User: The target is a Spirochaetales bacterium's organic solvent tolerance-like N-terminal domain-containing protein: MWWRRSELLSICLLALLVSGIPRSSHADVFKFSGDQVNTTLAKGKERTILRGNAVIQSDNTRITAKEIEIYGKEFQFARCSGEVTAWESEKKILITCETLTYDRVEKVIVASGNAYMEDRKNEMIVRGERLENRDKEDLTIIQIGVRILKKDLSARAEYVRYKRDTDILELSGLPQVFWKKDQYRAARIIMNLKTDEITLAGDVEGSIVSKPEKKTDGD

The starting nanobody is: QVQLQESGGGLVQAGGSLRLSCAKSGRGSNIIIMGWFRQAPGKEREFVAAITRGDLFINYADSVKGRFTILRDKGMNTAYLQMNSLEPEDTAVYYCAAIRDFEFSLGTADFWGQGTQVTVSS

The two are predicted to dock like this:
């Protein structure tokens, strides 16, 4: 009788030992594929070129393009070209562009050539010629011909700093905001995307666009 | 050069349904919005529906809300317009439209299809 209790304790300890060693699935698994793959495995010259339906996946970031070159120590770097799409699944950010560089260790994306971003968290579209996303800093920088579209709000600027951890957009370089048909201009415009508050600083100008009163003419 | 080709138009009785398709072909396009416009005889072309590349924004004209649904494939190579509860006032030539960048101009597009006729009989 006490012999069976001893074996039950042993079984429980064995079960706890087996279940007590979790296998982490968060290891940084890097995956890649393409229609044609050319690989150089020479030490210090490791390089892989993916051509046609090229795909790379690192942690929460998936990138597709016509061509991807991966290189550097442990394939840290990628150079992507042709119909580039990057999806970051945790932050729910879509980026598209003509060319993209990716550092999967520092978690930096630089998108160039008609860069386009959908931020699903803030229900916002941003576009410009260059977009840099620094994931470790929760920082996105958009430059050159920047346009921002959000419900009832659009903006133009030449330089935008977006802090995703604080939900603040800072616009400079001739910034202009159109909100509910009203127009605002200033040296600097700050938008809080959480509260929908807009702060204008320096040389502030605004106009309210009245509807042209349509005459009832005999229609 | 981007080329758009509509299909799926035709004759349908009031209350019926049609599904339009728009196939995009050509290369070098940075299409961020696909949409549908229509033009009835003697009227100006009017907006019907639009969808963004990632489907973040989907917009409809008030006259079609609840009856029409815009869809697209993941590659933005095909857009669809599901038209339900059709009314005679929906009779028009339906045009596929695409917008590539920098100008989210109201009522304009960078590329247009040749159009497909939709006729709704009483």
């Amino acid at each position: 009788m006490w012999w069976r209790r001893s074996e039950l304790l042993s079984i429980c300890l064995l079960a706890l030992l087996v279940s007590g060693i979790p296998r982490s699935s968060h290891a940084d698994v890097f995956k890649f594929s393409g229609d044609q793959v050319n690989t150089t495995l020479a030490k210090g010259k490791e390089r892989t070129i993916l051509r046609g339906n090229a795909v790379i996946q690192s942690d929460n970031t998936r990138i597709t393009a016509k061509e991807i070159e991966i290189y550097g120590k442990e394939f840290q770097f990628a150079r992507c070209s042709g119909e580039v799409t990057a999806w970051e699944s945790e932050k729910k950010i879509l980026i598209t562009c003509e060319t993209l560089t990716y550092d999967r260790v520092e978690k930096v994306i630089v998108a160039s050539g008609n860069a386009y971003m959908e931020d699903r968290k803030n229900e916002m579209i941003v576009r410009g010629e260059r977009l840099e996303n620094r994931d470790k800093e929760d920082l996105t920088i958009i430059q050159i011909g920047v346009r921002i579209l959000k419900k009832d709000l659009s903006a133009r600027a030449e330089y935008v700093r977006y802090k995703r951890d604080t939900d603040i957009l800072e616009l400079s370089g001739l910034p202009q905001v159109f909100w509910k048909k009203d127009q605002y201009r200033a040296a600097r415009i700050i938008m809080n995307l959480k509260t929908d508050e807009i702060t204008l600083a320096g040389d502030v100008e605004g106009s309210i666009v009245s509807k042209p009163e349509k005459k009832t003419d005999g229609d | 050069q981007v080329q758009l080709q509509e299909s799926g138009g035709g004759l349908v009785q009031a209350g019926g349904s049609l599904r339009l398709s728009c196939a995009k072909s050509g290369r070098g396009s940075n299409i961020i919005i696909m949409g549908w416009f229509r033009q009835a005889p003697g009227k100006e072309r009017e907006f019907v529906a639009a969808i963004t590349r990632g489907d973040l924004f989907i917009n409809y004209a008030d006259s079609v809300k609840g009856r029409f649904t815009i869809l697209r494939d993941k590659g933005m190579n095909t857009a669809y317009l599901q038209m339900n509860s059709l009314e005679p006032e929906d009779t028009a030539v339906y045009y596929c439209a695409a917008i590539r960048d920098f100008e989210f101009s109201l009522g304009t597009a960078d590329f247009w299809g040749q159009g497909t006729q939709v006729t709704v009989s009483s």

Where do they meet?

Model: Mainly along the target's strands. With each chain numbered sequentially, CDR2's Thr52 and the Gly54 and Leu56 backbones hydrogen-bond to target Glu118. CDR1's Ile32 lies against target Tyr116, and CDR3 reaches target Arg127 and Arg147. All structures and binding outcomes here are computed, not measured.

User: Does Asn30Pro + Ile33Val + Leu56Ile + Gly107Asp raise binding?

Model: No, predicted binding falls sharply, and no reliable pose emerges. Binder Leu56 nestles among target Glu118, Arg120 and Ile125, where isoleucine's earlier branching may fit poorly, though any swap could be responsible.

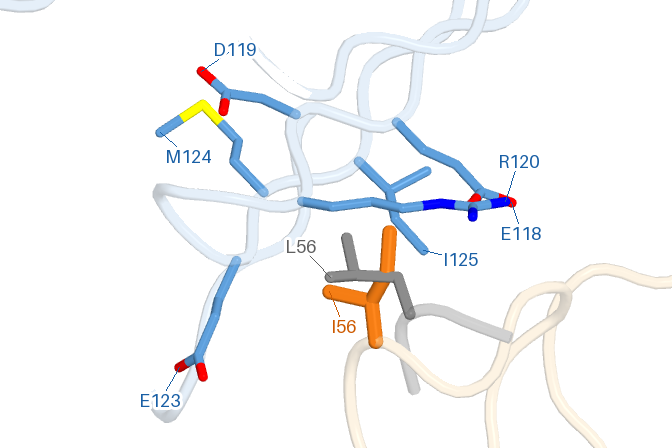
Leu56Ile, old side chain gray and new orange, with target Glu118, Arg120 and Ile125 in blue. Here and below, any dashes link polar atoms that lie close in one sampled model; some don't hold up in repeat predictions, and the text doesn't count them.

User: Would Asn30Asp + Thr52Ile + Leu56Gln + Phe102Trp beat the working design?

Model: Probably not; it is predicted to fall far short. Its placement is uncertain, but isoleucine lacks the hydroxyl that binder Thr52 offers target Glu118.

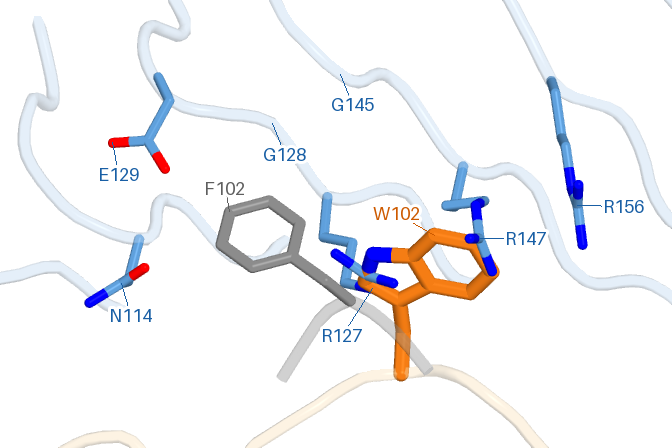
Phe102Trp overlaid on the earlier pose, near target Arg127 and Arg147.

User: Is Leu56Asn + Asp101Asn + Phe102Leu worth pursuing?

Model: No, modelled binding is much worse, without a dependable pose. Small, polar asparagine may poorly replace binder Leu56's packing against target Ile125.

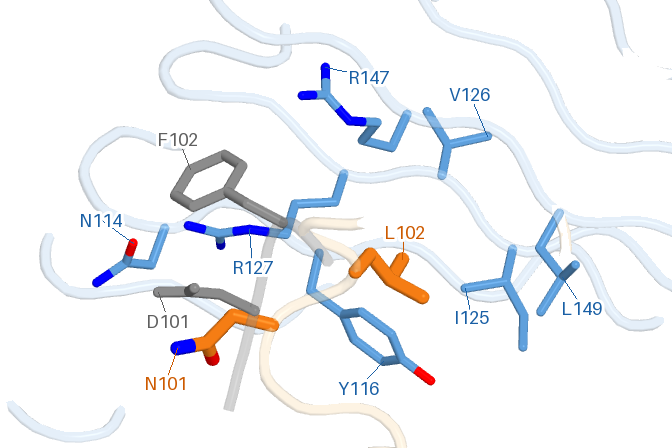
Phe102Leu + Asp101Asn near target Arg127, Arg147 and Leu149.

User: What is expected of Gly54Tyr + Asp101Asn + Phe104Thr?

Model: Diminished predicted binding, with the pose unresolved. Binder Gly54 brings its backbone close to target Glu118 and Arg120, and a ring might obstruct that approach.

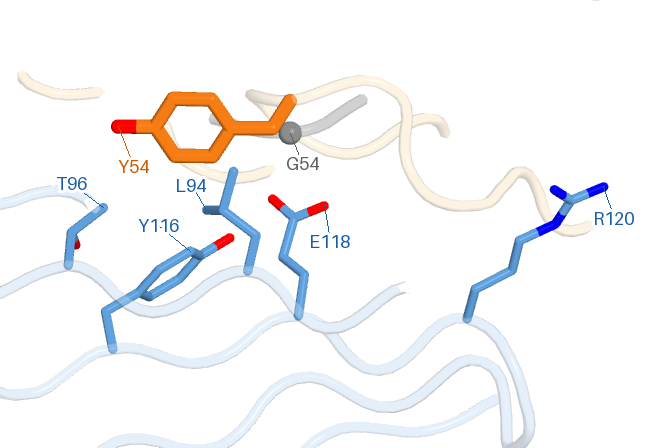
Gly54Tyr near target Tyr116, Glu118 and Arg120.

User: Does Thr52Ile + Phe102Tyr + Phe104Tyr raise binding?

Model: No, it greatly lowers computed binding. The mutant cannot be placed reliably, but losing binder Thr52's hydrogen bond to target Glu118 is again a plausible cost.

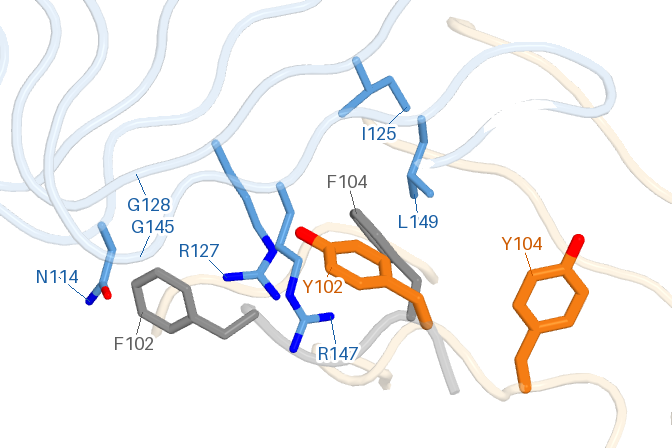
Phe102Tyr + Phe104Tyr overlaid on the earlier pose, near target Arg127 and Leu149.

User: Would Ile32Leu + Leu56Gln + Arg100Leu + Phe104Leu beat the working design?

Model: Probably not; it trails badly in the predictions. Its contacts are uncertain, though it may disturb both binder Ile32's packing against target Tyr116 and binder Leu56's against target Ile125.

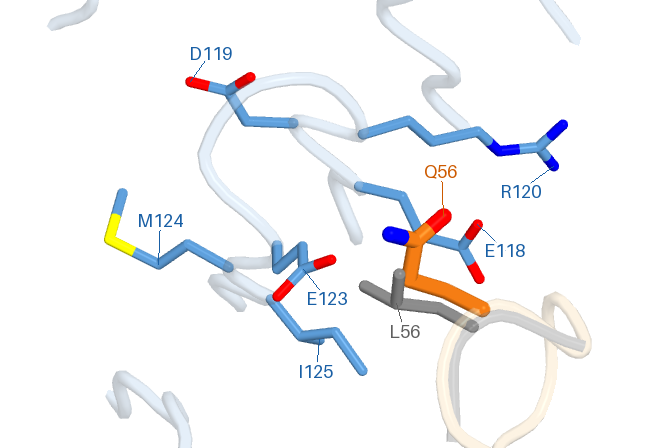
Leu56Gln near target Glu118, Arg120 and Ile125.

User: Is Leu56Ile + Phe57Tyr worth pursuing?

Model: No, predicted binding is far weaker, with no trustworthy pose. Both original residues touch target Glu123 and Ile125, suggesting that even conservative swaps can upset this patch.

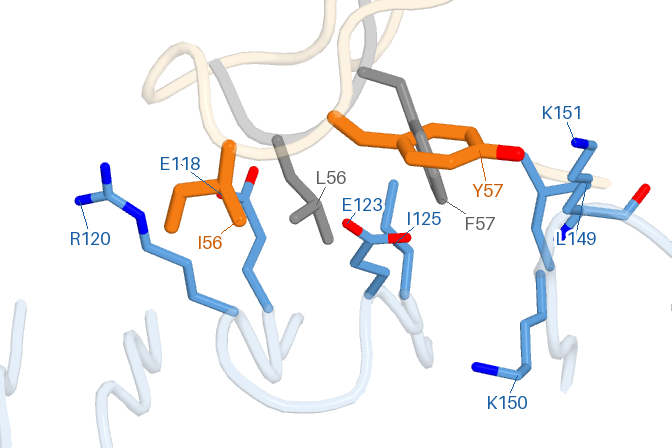
Leu56Ile + Phe57Tyr near target Glu123, Ile125 and Lys150.

User: What is expected of Asn30Arg + Leu56Asn + Glu103Met?

Model: Greatly diminished binding in the model, and no settled pose. Besides making binder position 56 polar, it removes the charge behind binder Glu103's salt bridge to target Arg147.

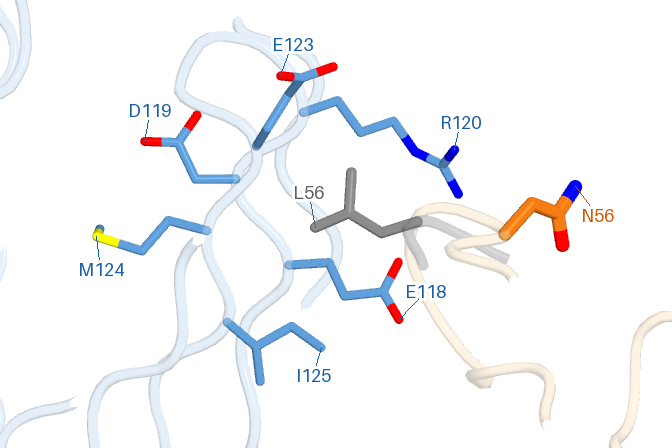
Leu56Asn overlaid on the earlier pose, near target Glu118 and Arg120.

User: Does Asp101Tyr + Phe104Leu raise binding?

Model: No, it lowers predicted binding. The original residues only graze target Arg127 and Leu149, and the new pose is uncertain, so contacts don't explain the drop.

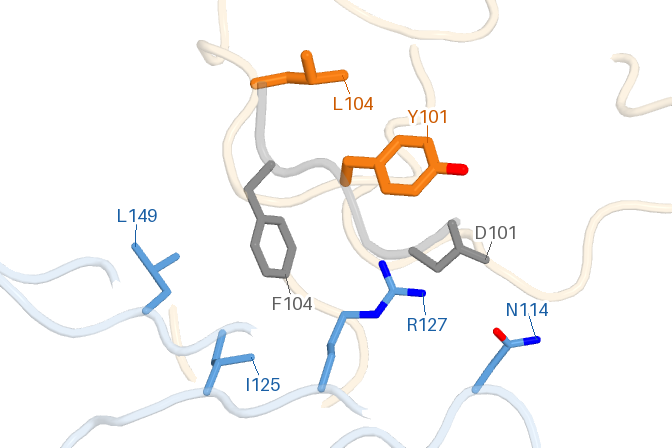
Phe104Leu + Asp101Tyr near target Arg127 and Leu149.

User: Would Gly28Ala + Asn30Lys + Asp55Gly beat the working design?

Model: Most likely, yes; predicted binding improves, so it replaces the starting nanobody as the working design. Binder position 55 gives up its salt bridge to target Arg120, position 30 leaves target Asn114 for the like-charged Arg127, and binder Ala28 makes no lasting contact. Those changes don't explain the gain, but the nanobody sits differently, perhaps helped by glycine's flexibility.

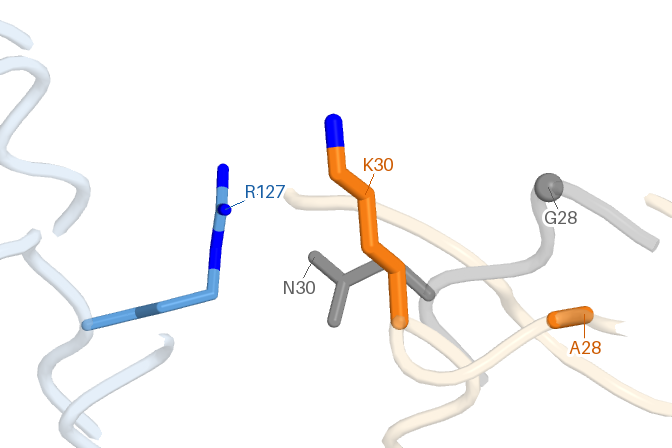
Asn30Lys + Gly28Ala with target Arg127, the old binder overlaid on the new pose.

User: Is Ser29Ala + Arg53Ala + Leu56Tyr worth pursuing?

Model: No, modelled binding is far worse. Binder position 53 loses hydrogen bonds to target Thr96 and Asn114, while position 56 loses target Trp87 and Glu118, keeping only Arg120. As the pose shifts, binder Asp101 switches its salt bridge from target Arg127 to Arg147. CDR2's looser grip may explain the decline.

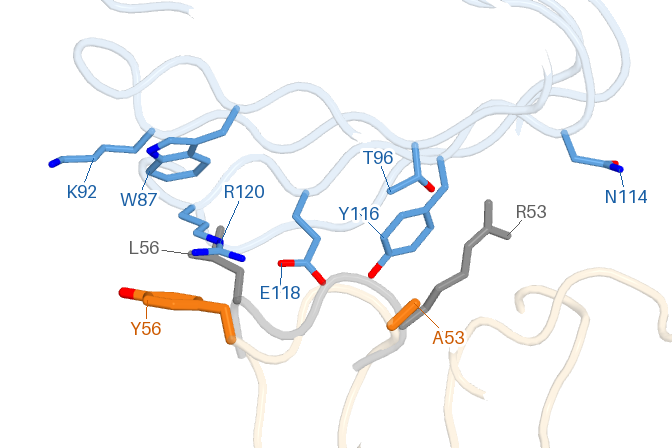
Leu56Tyr + Arg53Ala near target Trp87, Tyr116 and Arg120.

User: What is expected of Gly54Ser + Ile99Thr + Gly107Asp?

Model: Diminished predicted binding. Binder Ser54 keeps the backbone hydrogen bond to target Glu118 and now presses against it, while the other swaps lose only faint contacts. The pose changes, possibly because even serine crowds this spot.

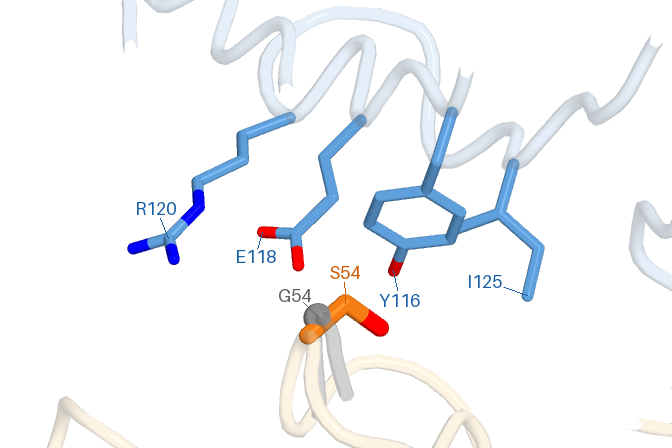
Gly54Ser near target Tyr116 and Glu118, the old binder overlaid on the new pose.

User: Does Phe104Lys + Thr108Phe raise binding?

Model: No, computed binding is about flat, so the working design stays. Binder Phe104 rests against target Ser154, Arg156 and Phe178, whereas lysine merely brushes Arg156; binder position 108 stays clear. The shifted pose gains and loses CDR2 contacts, which may even things out.

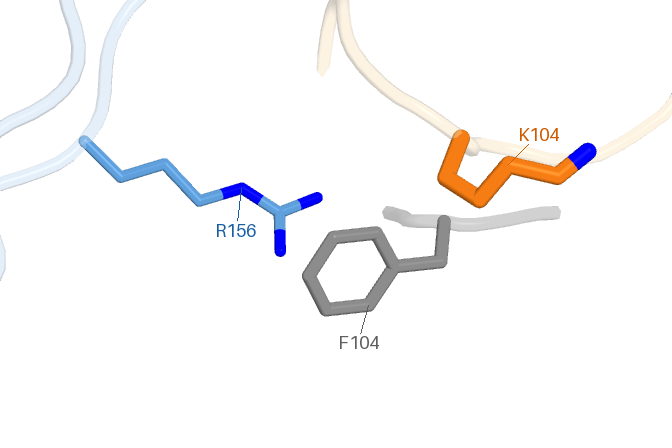
Phe104Lys near target Arg156, the old binder overlaid on the new pose.

User: Would Gly54Val + Gly107Ala beat the working design?

Model: Probably not; it is predicted to fall far short, with no credible pose. Branched valine may keep the binder's backbone from reaching target Glu118, although Gly107Ala could contribute.

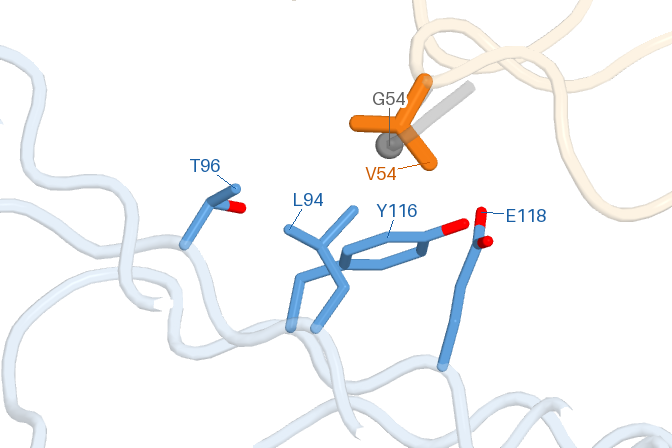
Gly54Val near target Leu94, Tyr116 and Glu118.

User: Is Thr52Ser + Phe57Tyr worth pursuing?

Model: Yes, it is predicted to bind better, and both swaps carry forward. Binder Ser52 retains a hydroxyl and the hydrogen bond to target Glu118. In a shifted pose, binder Tyr57 keeps target Ile125 and reaches Lys150, leaving Glu118, Arg120 and Glu123. Binder Gly55 adds a backbone hydrogen bond to target Glu118, which may help.

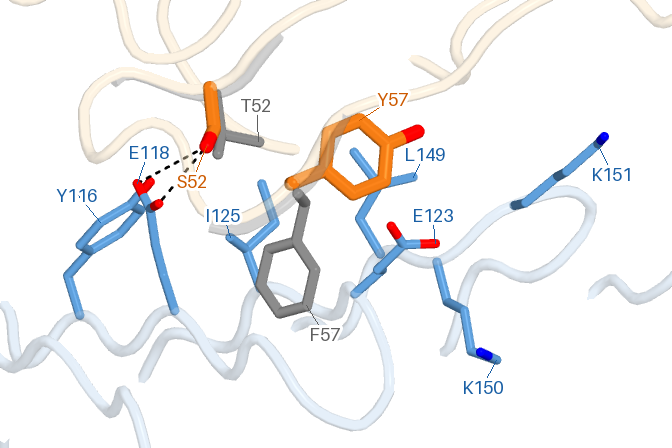
Phe57Tyr + Thr52Ser near target Glu118, Ile125 and Lys150, the old binder overlaid on the new pose.

User: What is expected of Arg53Ile + Leu56Trp + Ile99Thr + Phe102Leu?

Model: Improved predicted binding, making this the working design. Binder Trp56 keeps leucine's partners and extends to target Lys92, Ile93 and Asp119. Binder Ile53 trades a hydrogen bond to target Thr96 for hydrophobic contact with Leu94. Binder Leu102 gains target Tyr116 and loses Val126, while binder Thr99 stays off the interface. Elsewhere, binder Lys30 gains a salt bridge to target Glu98, and binder Asp62 loses one to target Lys151. Broader packing plausibly helps, but no single swap can be credited.

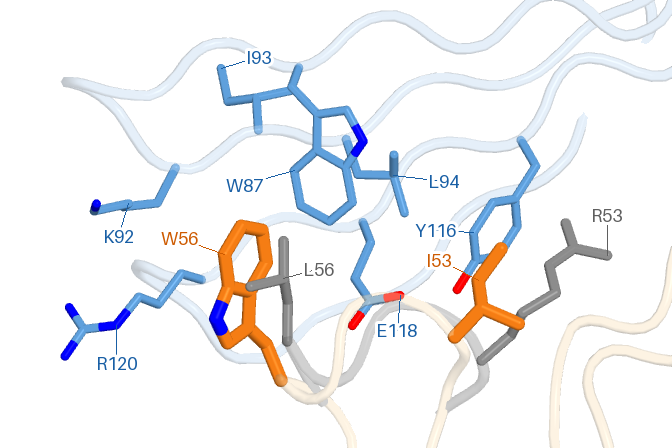
Leu56Trp + Arg53Ile near target Trp87, Lys92, Leu94 and Tyr116.

User: Which design is best overall?

Model: That mutant, predicted to bind far better than the start: QVQLQESGGGLVQAGGSLRLSCAKSGRASKIIIMGWFRQAPGKEREFVAAISIGGWYINYADSVKGRFTILRDKGMNTAYLQMNSLEPEDTAVYYCAATRDLEFSLGTADFWGQGTQVTVSS

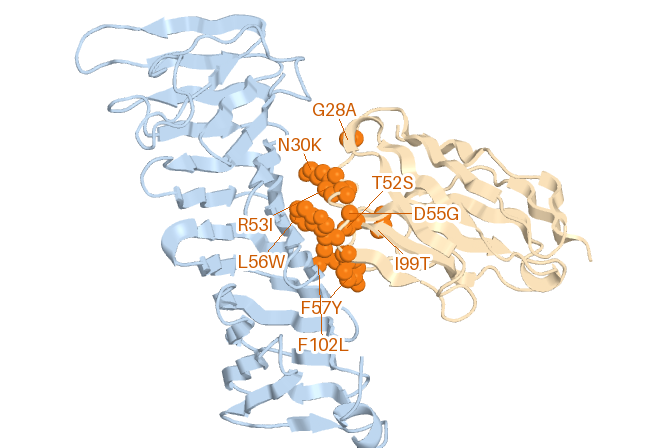
The final complex, target pale blue and binder pale orange, with side chains differing from the start as orange spheres.

User: What does this target want from a binder?

Model: The predictions favor a CDR2 gathered around target Glu118, with a hydroxyl at binder position 52 and glycines at 54 and 55 for close backbone hydrogen bonds. Packing surrounds it: binder Ile32 and Ile53 against target Tyr116, broad Trp56 beside target Trp87, and Tyr57 and Leu102 over target Ile125. Complementary charges complete the interface, binder Lys30 facing target Glu98, and binder Asp101 and Glu103 facing target Arg147.

They disfavor isoleucine at binder position 52, added bulk at 54, and isoleucine, asparagine, glutamine or tyrosine at 56. Every mutant combines swaps, so each of these preferences remains an inference.